A patch of serines, acidic side chains and a few nonpolar groups poses a mixed chemical problem: a binder has to cover the greasy atoms while leaving the polar ones with partners or water. Here the patch belonged to a probable glycine cleavage system H protein from Archaea, and the binder was a helical miniprotein of 73 residues.

Target: MANVKDGLLYNKSHIWAKIEDDKVTIGLSDYAQEQLGDISMVDLNYSGIVGTKVEQAKYSGNDPSSDPVPDISVESSKAVGDIFAPVSGEVVEVNKKLEDSPELVNTDCYGNGWLLKIKASALGAEKGNIMDAAAYKKFLSTL

Starting binder: SEEAVYAYALGLRELAYFAKAYFKETGDIDLMEYVLEKLEELYNNLSESFKYYVVIESYYKKARKAVEKARAQ

Structure prediction before any mutation:
């Protein structure tokens, strides 16, 4: 049973977003980390990701139809997961703890397992394109 | 063993990360190209039924894109 944290927004690629004004923290949902299994590496382009422009992920049905955040991934022995941004903007912070402690994505996905912080550029137009916790729970039930 | 092949691929993936940082610092692409060569060799010798095929394919494709991007700079 995957946990869904209230007060967050979610996209179909299972990325959560915590909105605090225009600063949006993102990470993997509990469902996403369960599907990946034990995380062996979190490659966030730690020295180069800040300043990167990202665009809100687009979907055709449940499948992404736009590009993931470039040059980053969350990796296990089972899969390599791309990160699809829930909001457009500029990356302003990366969780450097994950370079040495990738398991935080598994053990604390909604907390210390966060991935990036984005300064959102189009939040008013984009907020309605992603799911609140109740809608995300319903989305998970169809998978 | 399959686990030994995966451990090797993971080591190459970690080296890819270092090689990209090294290129950004120095302009020297040689380590990135070395990593790509080794991942390509590994990938080309795997069958699609290999336990870690999908993961190693992803490592190879990411290394290829990184080298292409670096060559364009």
């Amino acid at each position: 049973m995957a946990n869904v944290k209230d007060g967050l927004l979610y996209n179909k690629s299972h990325i959560w977003a915590k909105i605090e004004d225009d600063k949006v923290t993102i990470g993997l949902s509990d469902y996403a980390q369960e599907q990946l299994g034990d995380i062996s590496m979190v490659d966030l382009n730690y020295s180069g990701i800040v300043g990167t422009k990202v665009e809100q992920a687009k979907y055709s049905g449940n499948d992404p139809s736009s590009d993931p955040v470039p040059d980053i991934s969350v990796e296990s022995s089972k899969a390599v997961g791309d990160i699809f941004a829930p909001v457009s903007g500029e990356v302003v912070e990366v969780n450097k703890k994950l370079e040495d402690s990738p398991e935080l994505v598994n053990t604390d996905c909604y907390g210390n397992g966060w991935l990036l912080k984005i300064k959102a550029s189009a939040l008013g137009a984009e907020k309605g394109n992603i799911m609140d916790a109740a809608a995300y729970k319903k989305f998970l039930s169809t998978l | 063993s399959e686990e030994a092949v995966y451990a090797y691929a993971l080591g190459l993936r970690e080296l890819a990360y270092f090689a990209k940082a090294y290129f950004k610092e120095t302009g020297d692409i040689d380590l990135m190209e070395y990593v790509l060569e080794k991942l390509e060799e590994l990938y080309n010798n795997l069958s699609e039924s290999f336990k870690y095929y999908v993961v190693i394919e992803s490592y190879y494709k990411k290394a290829r894109k990184a080298v292409e991007k670096a060559r364009a700079q």

The target presented S40, M41, D43, S73 and E75 on strands, and S76, S77, K78, A79 and V80 on a loop. Every structure described here, and every gain, loss or lack of effect, was computed rather than measured.

The first round tried K24->L/V55->Y, in binder helices 1 and 3, and ranked worse than the start, which remained the running best. Neither design settled into a reliable pose, so no contact could explain the difference.

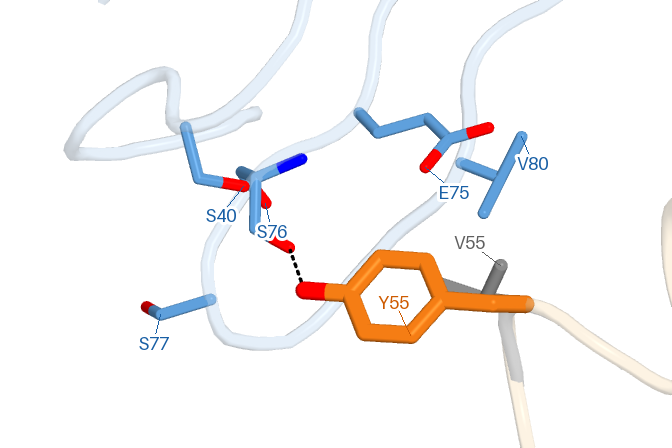
V55->Y near target S40, E75, S76, S77 and V80, with the old binder laid onto the new pose; old side chains are gray, new ones orange and target residues blue. These views use one predicted model apiece and draw its polar contacts as dashes; the discussion ignores those that don't recur across predictions.

Round 2 made Y17->E in helix 1, a predicted gain that became the running best. A definite pose emerged, with the glutamate resting against target M41. Its methylene groups plausibly suited the nonpolar methionine, but its charge lay close to the like charge of target D43, so the contacts explained the gain only in part.

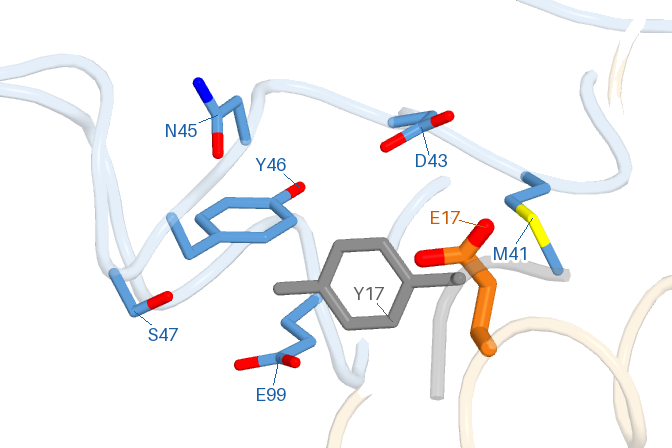
Y17->E among target M41, D43, N45, Y46, S47 and E99.

With E17->D/K24->R in round 3, predicted affinity was lower. The shorter aspartate no longer reached target M41 yet stayed near D43, apparently keeping the repulsion without the packing. Binder K24 had donated a hydrogen bond to target S47, which arginine only grazed. Binder V55 also lost touch with target K78, and binder K65 lost its salt bridge to target D71.

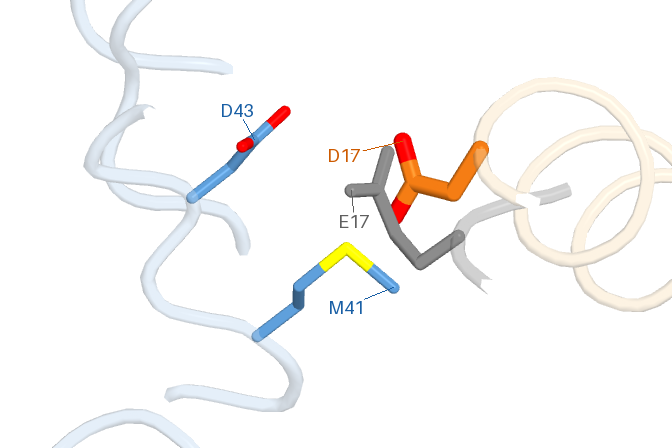
E17->D beside target M41 and D43.

Round 4 introduced K69->E in helix 3 and ranked far worse. The lysine had formed a salt bridge with target D71, and without it the pose became uncertain. Reversing the charge probably turned an attraction into a repulsion.

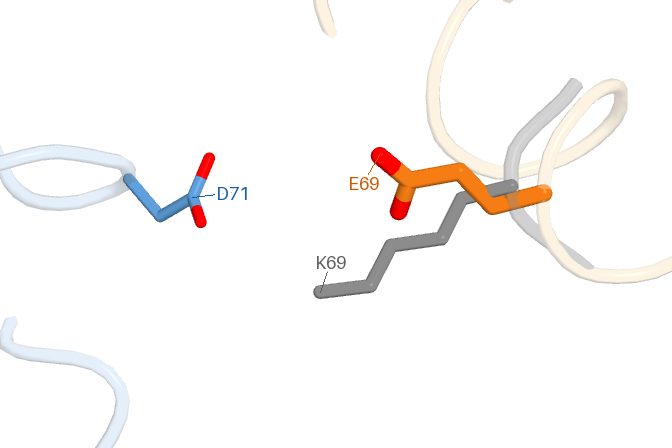
K69->E with target D71.

V55->M/K65->P, in round 5, brought a large predicted loss and no dependable pose. Binder V55 had nestled against target K78 and A79, while K65 had paired with target D71. Methionine is longer than valine, and proline both removes the charge and disrupts a helix, so either could have been responsible.

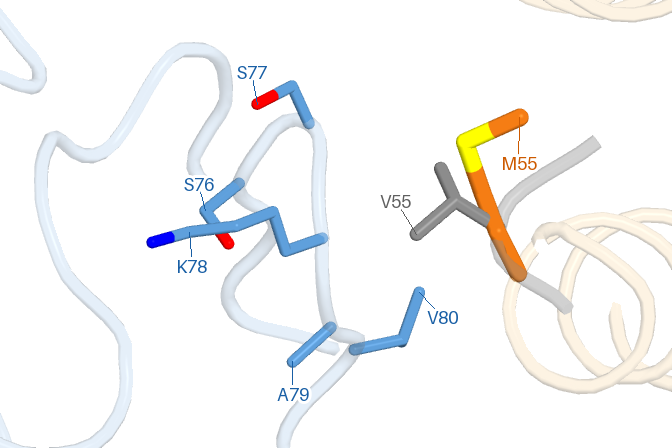
V55->M at the target loop from S76 to V80.

In round 6, Y6->K was computed to be strongly unfavorable. The tyrosine in helix 1 had lain against target S77, and the variant found no clear placement. This lone change suggested that a flexible, charged chain was a poor substitute for a broad ring there.

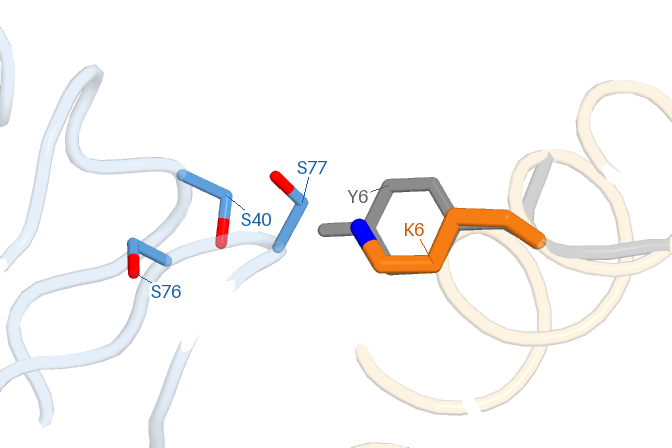
Y6->K near target S40, S76 and S77, with the variant laid onto the earlier pose.

Round 7 combined V55->Q/A63->Y in helix 3, and predicted affinity was much lower. Glutamine put a polar amide where valine had met target K78 and A79. Binder A63 had no lasting target contact, though a bulky tyrosine could have disturbed the helical bundle. With the pose unresolved, the causes could not be separated.

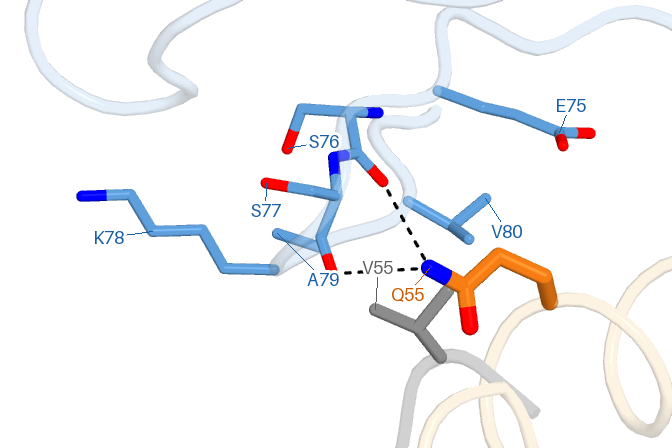
V55->Q beside target E75 and the loop from S76 to V80.

E17->Y/L39->F followed in round 8 and ranked far worse. Restoring tyrosine gave up the glutamate's contact with target M41, and the pose was again indeterminate, as at the start. That agreed with round 2, although enlarging binder L39, in helix 2 and without a regular target partner, may have contributed.

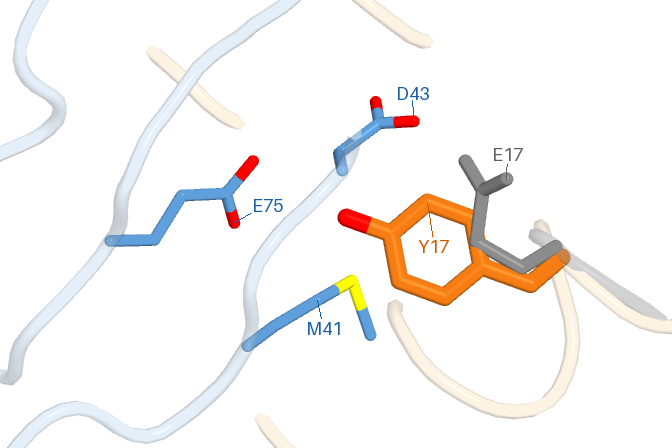
E17->Y near target M41, D43 and E75, with the variant laid onto the earlier pose.

Round 9 tested E17->R/V55->H, for a predicted loss. Arginine formed a salt bridge with target D43 and leaned on N45. Histidine traded valine's contacts with target K78 and A79 for S77 and V80, and hydrogen-bonded to the backbone of S76. The binder shifted, gaining a hydrogen bond from its Y59 to target E75 but bringing its E14 near the like charge of D43. Binder Y6, E14 and K24 parted from target S77, M41 and S47, respectively. The new polar pairs apparently did not repay what the move cost.

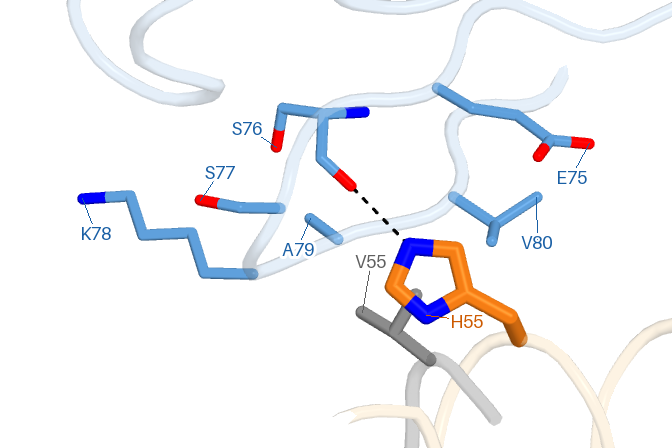
V55->H beside target E75 and the loop from S76 to V80.

Y6->F/S58->F, in round 10, ranked better and was carried forward. Binder F6 stayed against target S77, so that contact did not need the hydroxyl. In helix 3, S58 had touched only target V80, whereas F58 spanned V80 and E75. Wider nonpolar coverage was a plausible source of the gain, though neither change was tested alone. Meanwhile binder Y59 left target V80, K62 lost a hydrogen bond to S73, and K65 lost its salt bridge to D71.

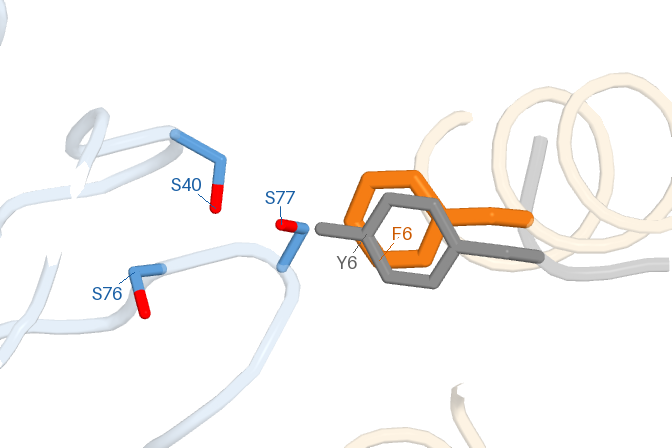
Y6->F beside target S40, S76 and S77.

For V55->I/K69->R in round 11, the predicted loss was large. Binder V55 had been fitted against target S77, K78 and A79, while K69 by then had no persistent partner. Both changes were conservative, yet no reliable pose survived. The loop may have lacked room for an extra carbon, but the arginine could not be ruled out.

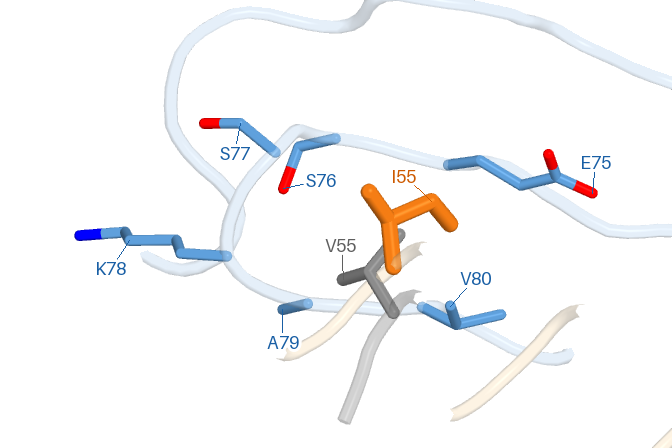
V55->I beside target E75 and the loop from S76 to V80.

Round 12 made E14->K/F50->N, which was computed to be favorable and became the running best. In helix 1, E14 had rested on target M41, whereas lysine merely brushed S40. Binder position 50, in a loop, had no regular target contact before or after. Direct contacts did not explain the gain, although a more positive helix may have suited the acidic site.

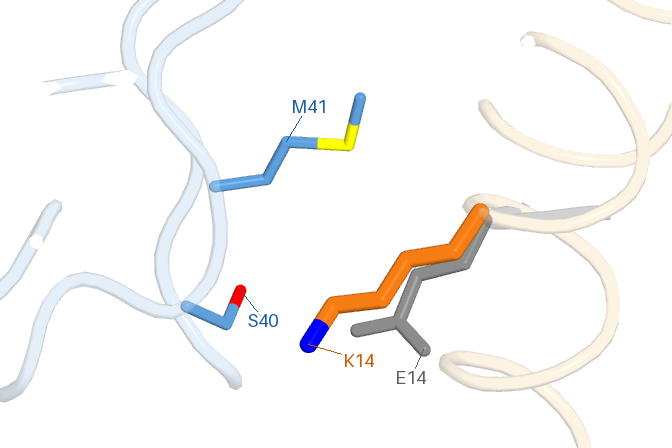
E14->K near target S40 and M41.

With R13->Q/F58->M in round 13, predicted affinity fell far lower and the pose lost definition. Binder R13, in helix 1, had lain along target M41 while forming salt bridges with D43 and E75. Glutamine had neither its reach nor its charge, and methionine removed the flat ring that had covered target E75 and V80.

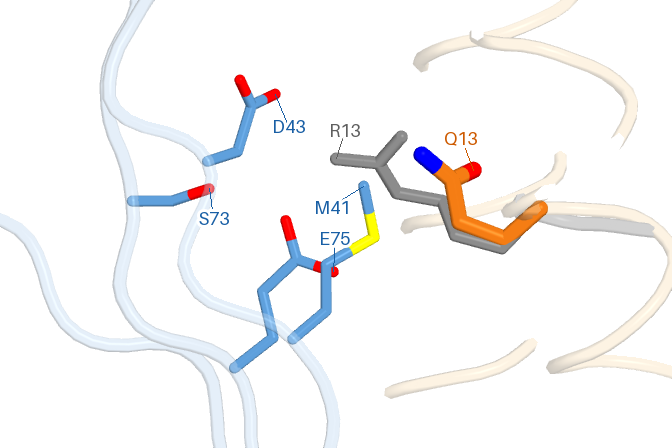
R13->Q near target M41, D43, S73 and E75, with the variant laid onto the earlier pose.

Round 14 brought Y52->H, early in helix 3, and a predicted gain that was kept. Like tyrosine, histidine sat against target S77, but it also hydrogen-bonded to that residue's backbone. Binder F6 picked up a contact with target S40 as well. The smaller ring seemed to place a polar atom where the loop could use it.

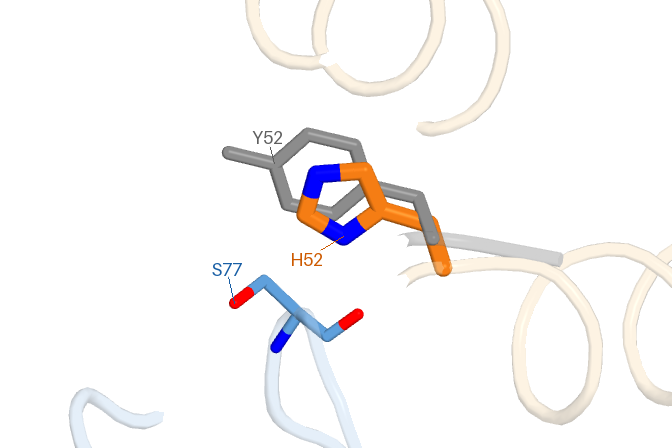
Y52->H with target S77.

R13->N/F58->L, in round 15, ranked far worse and left no settled pose. Short, neutral asparagine could not reproduce the salt bridges to target D43 and E75, and leucine offered less surface than phenylalanine to E75 and V80. As in round 13, the two positions changed together, so their shares of the loss remained unknown.

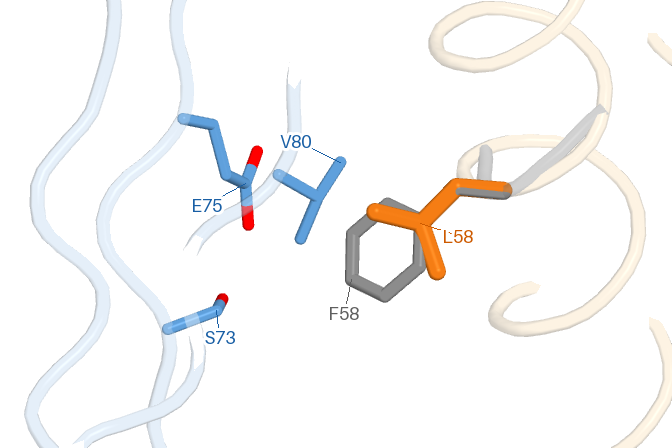
F58->L near target S73, E75 and V80, with the variant laid onto the earlier pose.

In round 16, K38->L/V55->H was computed to be highly unfavorable. Binder K38, in helix 2, had no consistent target contact, whereas V55 had touched the target loop from S77 through V80. The variant could not be placed with confidence, and a larger, polar ring at that close fit was the likelier cause.

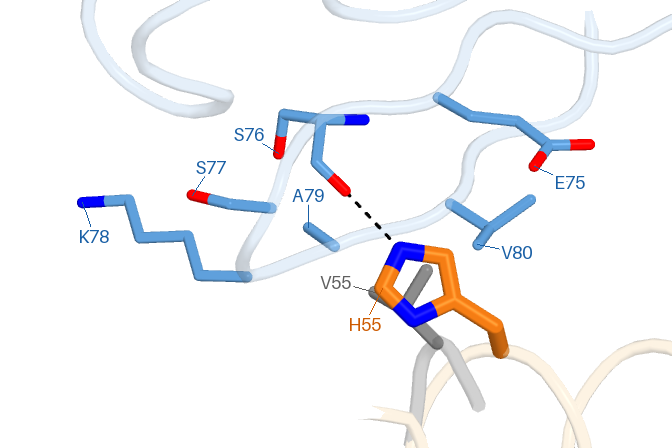
V55->H beside target E75 and the loop from S76 to V80.

Round 17 tried F6->K/K51->S, and predicted affinity was much lower, with no clear pose. Binder F6 had covered target S40 and S77, while K51, in a binder loop, had only skimmed S77 and K78. Since lysine alone at position 6 had been costly in round 6, it was the main suspect.

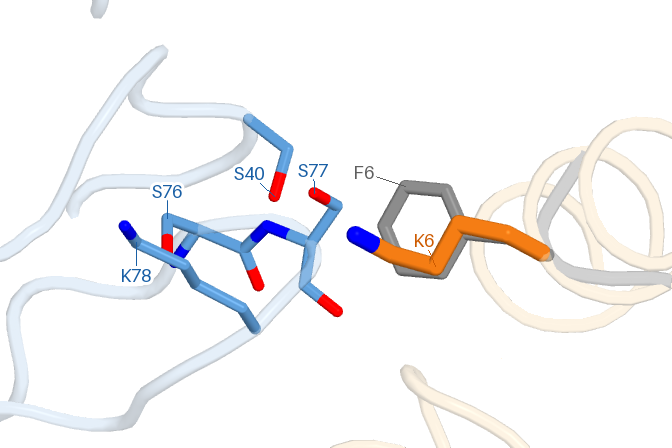
F6->K near target S40, S76, S77 and K78, with the variant laid onto the earlier pose.

The best design overall came from round 14 and carried Y6->F/E14->K/Y17->E/F50->N/Y52->H/S58->F. It ranked far better than the start, and its interface was predicted with confidence.

Final binder: SEEAVFAYALGLRKLAEFAKAYFKETGDIDLMEYVLEKLEELYNNLSESNKHYVVIEFYYKKARKAVEKARAQ

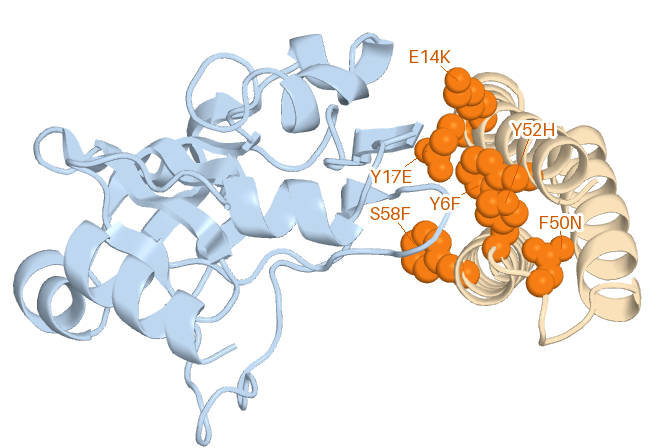
The final complex, with the target pale blue, the binder pale orange and side chains that differ from the start shown as orange spheres.

The predictions favored a binder that met the target's strands with helix 1 and its loop with helix 3. On helix 1, that meant an aromatic ring at position 6 over target S40 and S77, nonpolar L10 against S40, and a long cation, R13, reaching across M41 to D43 and E75. At position 17, glutamate lay against M41 and was preferred despite neighboring D43. On helix 3, it meant H52 for a hydrogen bond to the target S77 backbone, compact V55 against S77 through V80, aromatic F58 over E75 and V80, and K62 as a further positive partner for D43.

The predictions disfavored lysine at binder position 6, a negative charge at 69 when it faced target D71, and the joint replacement of R13 and F58. Every variant that replaced V55 also ranked worse, though always alongside another change. New polar pairs were no assurance of a predicted gain when the existing packing was displaced.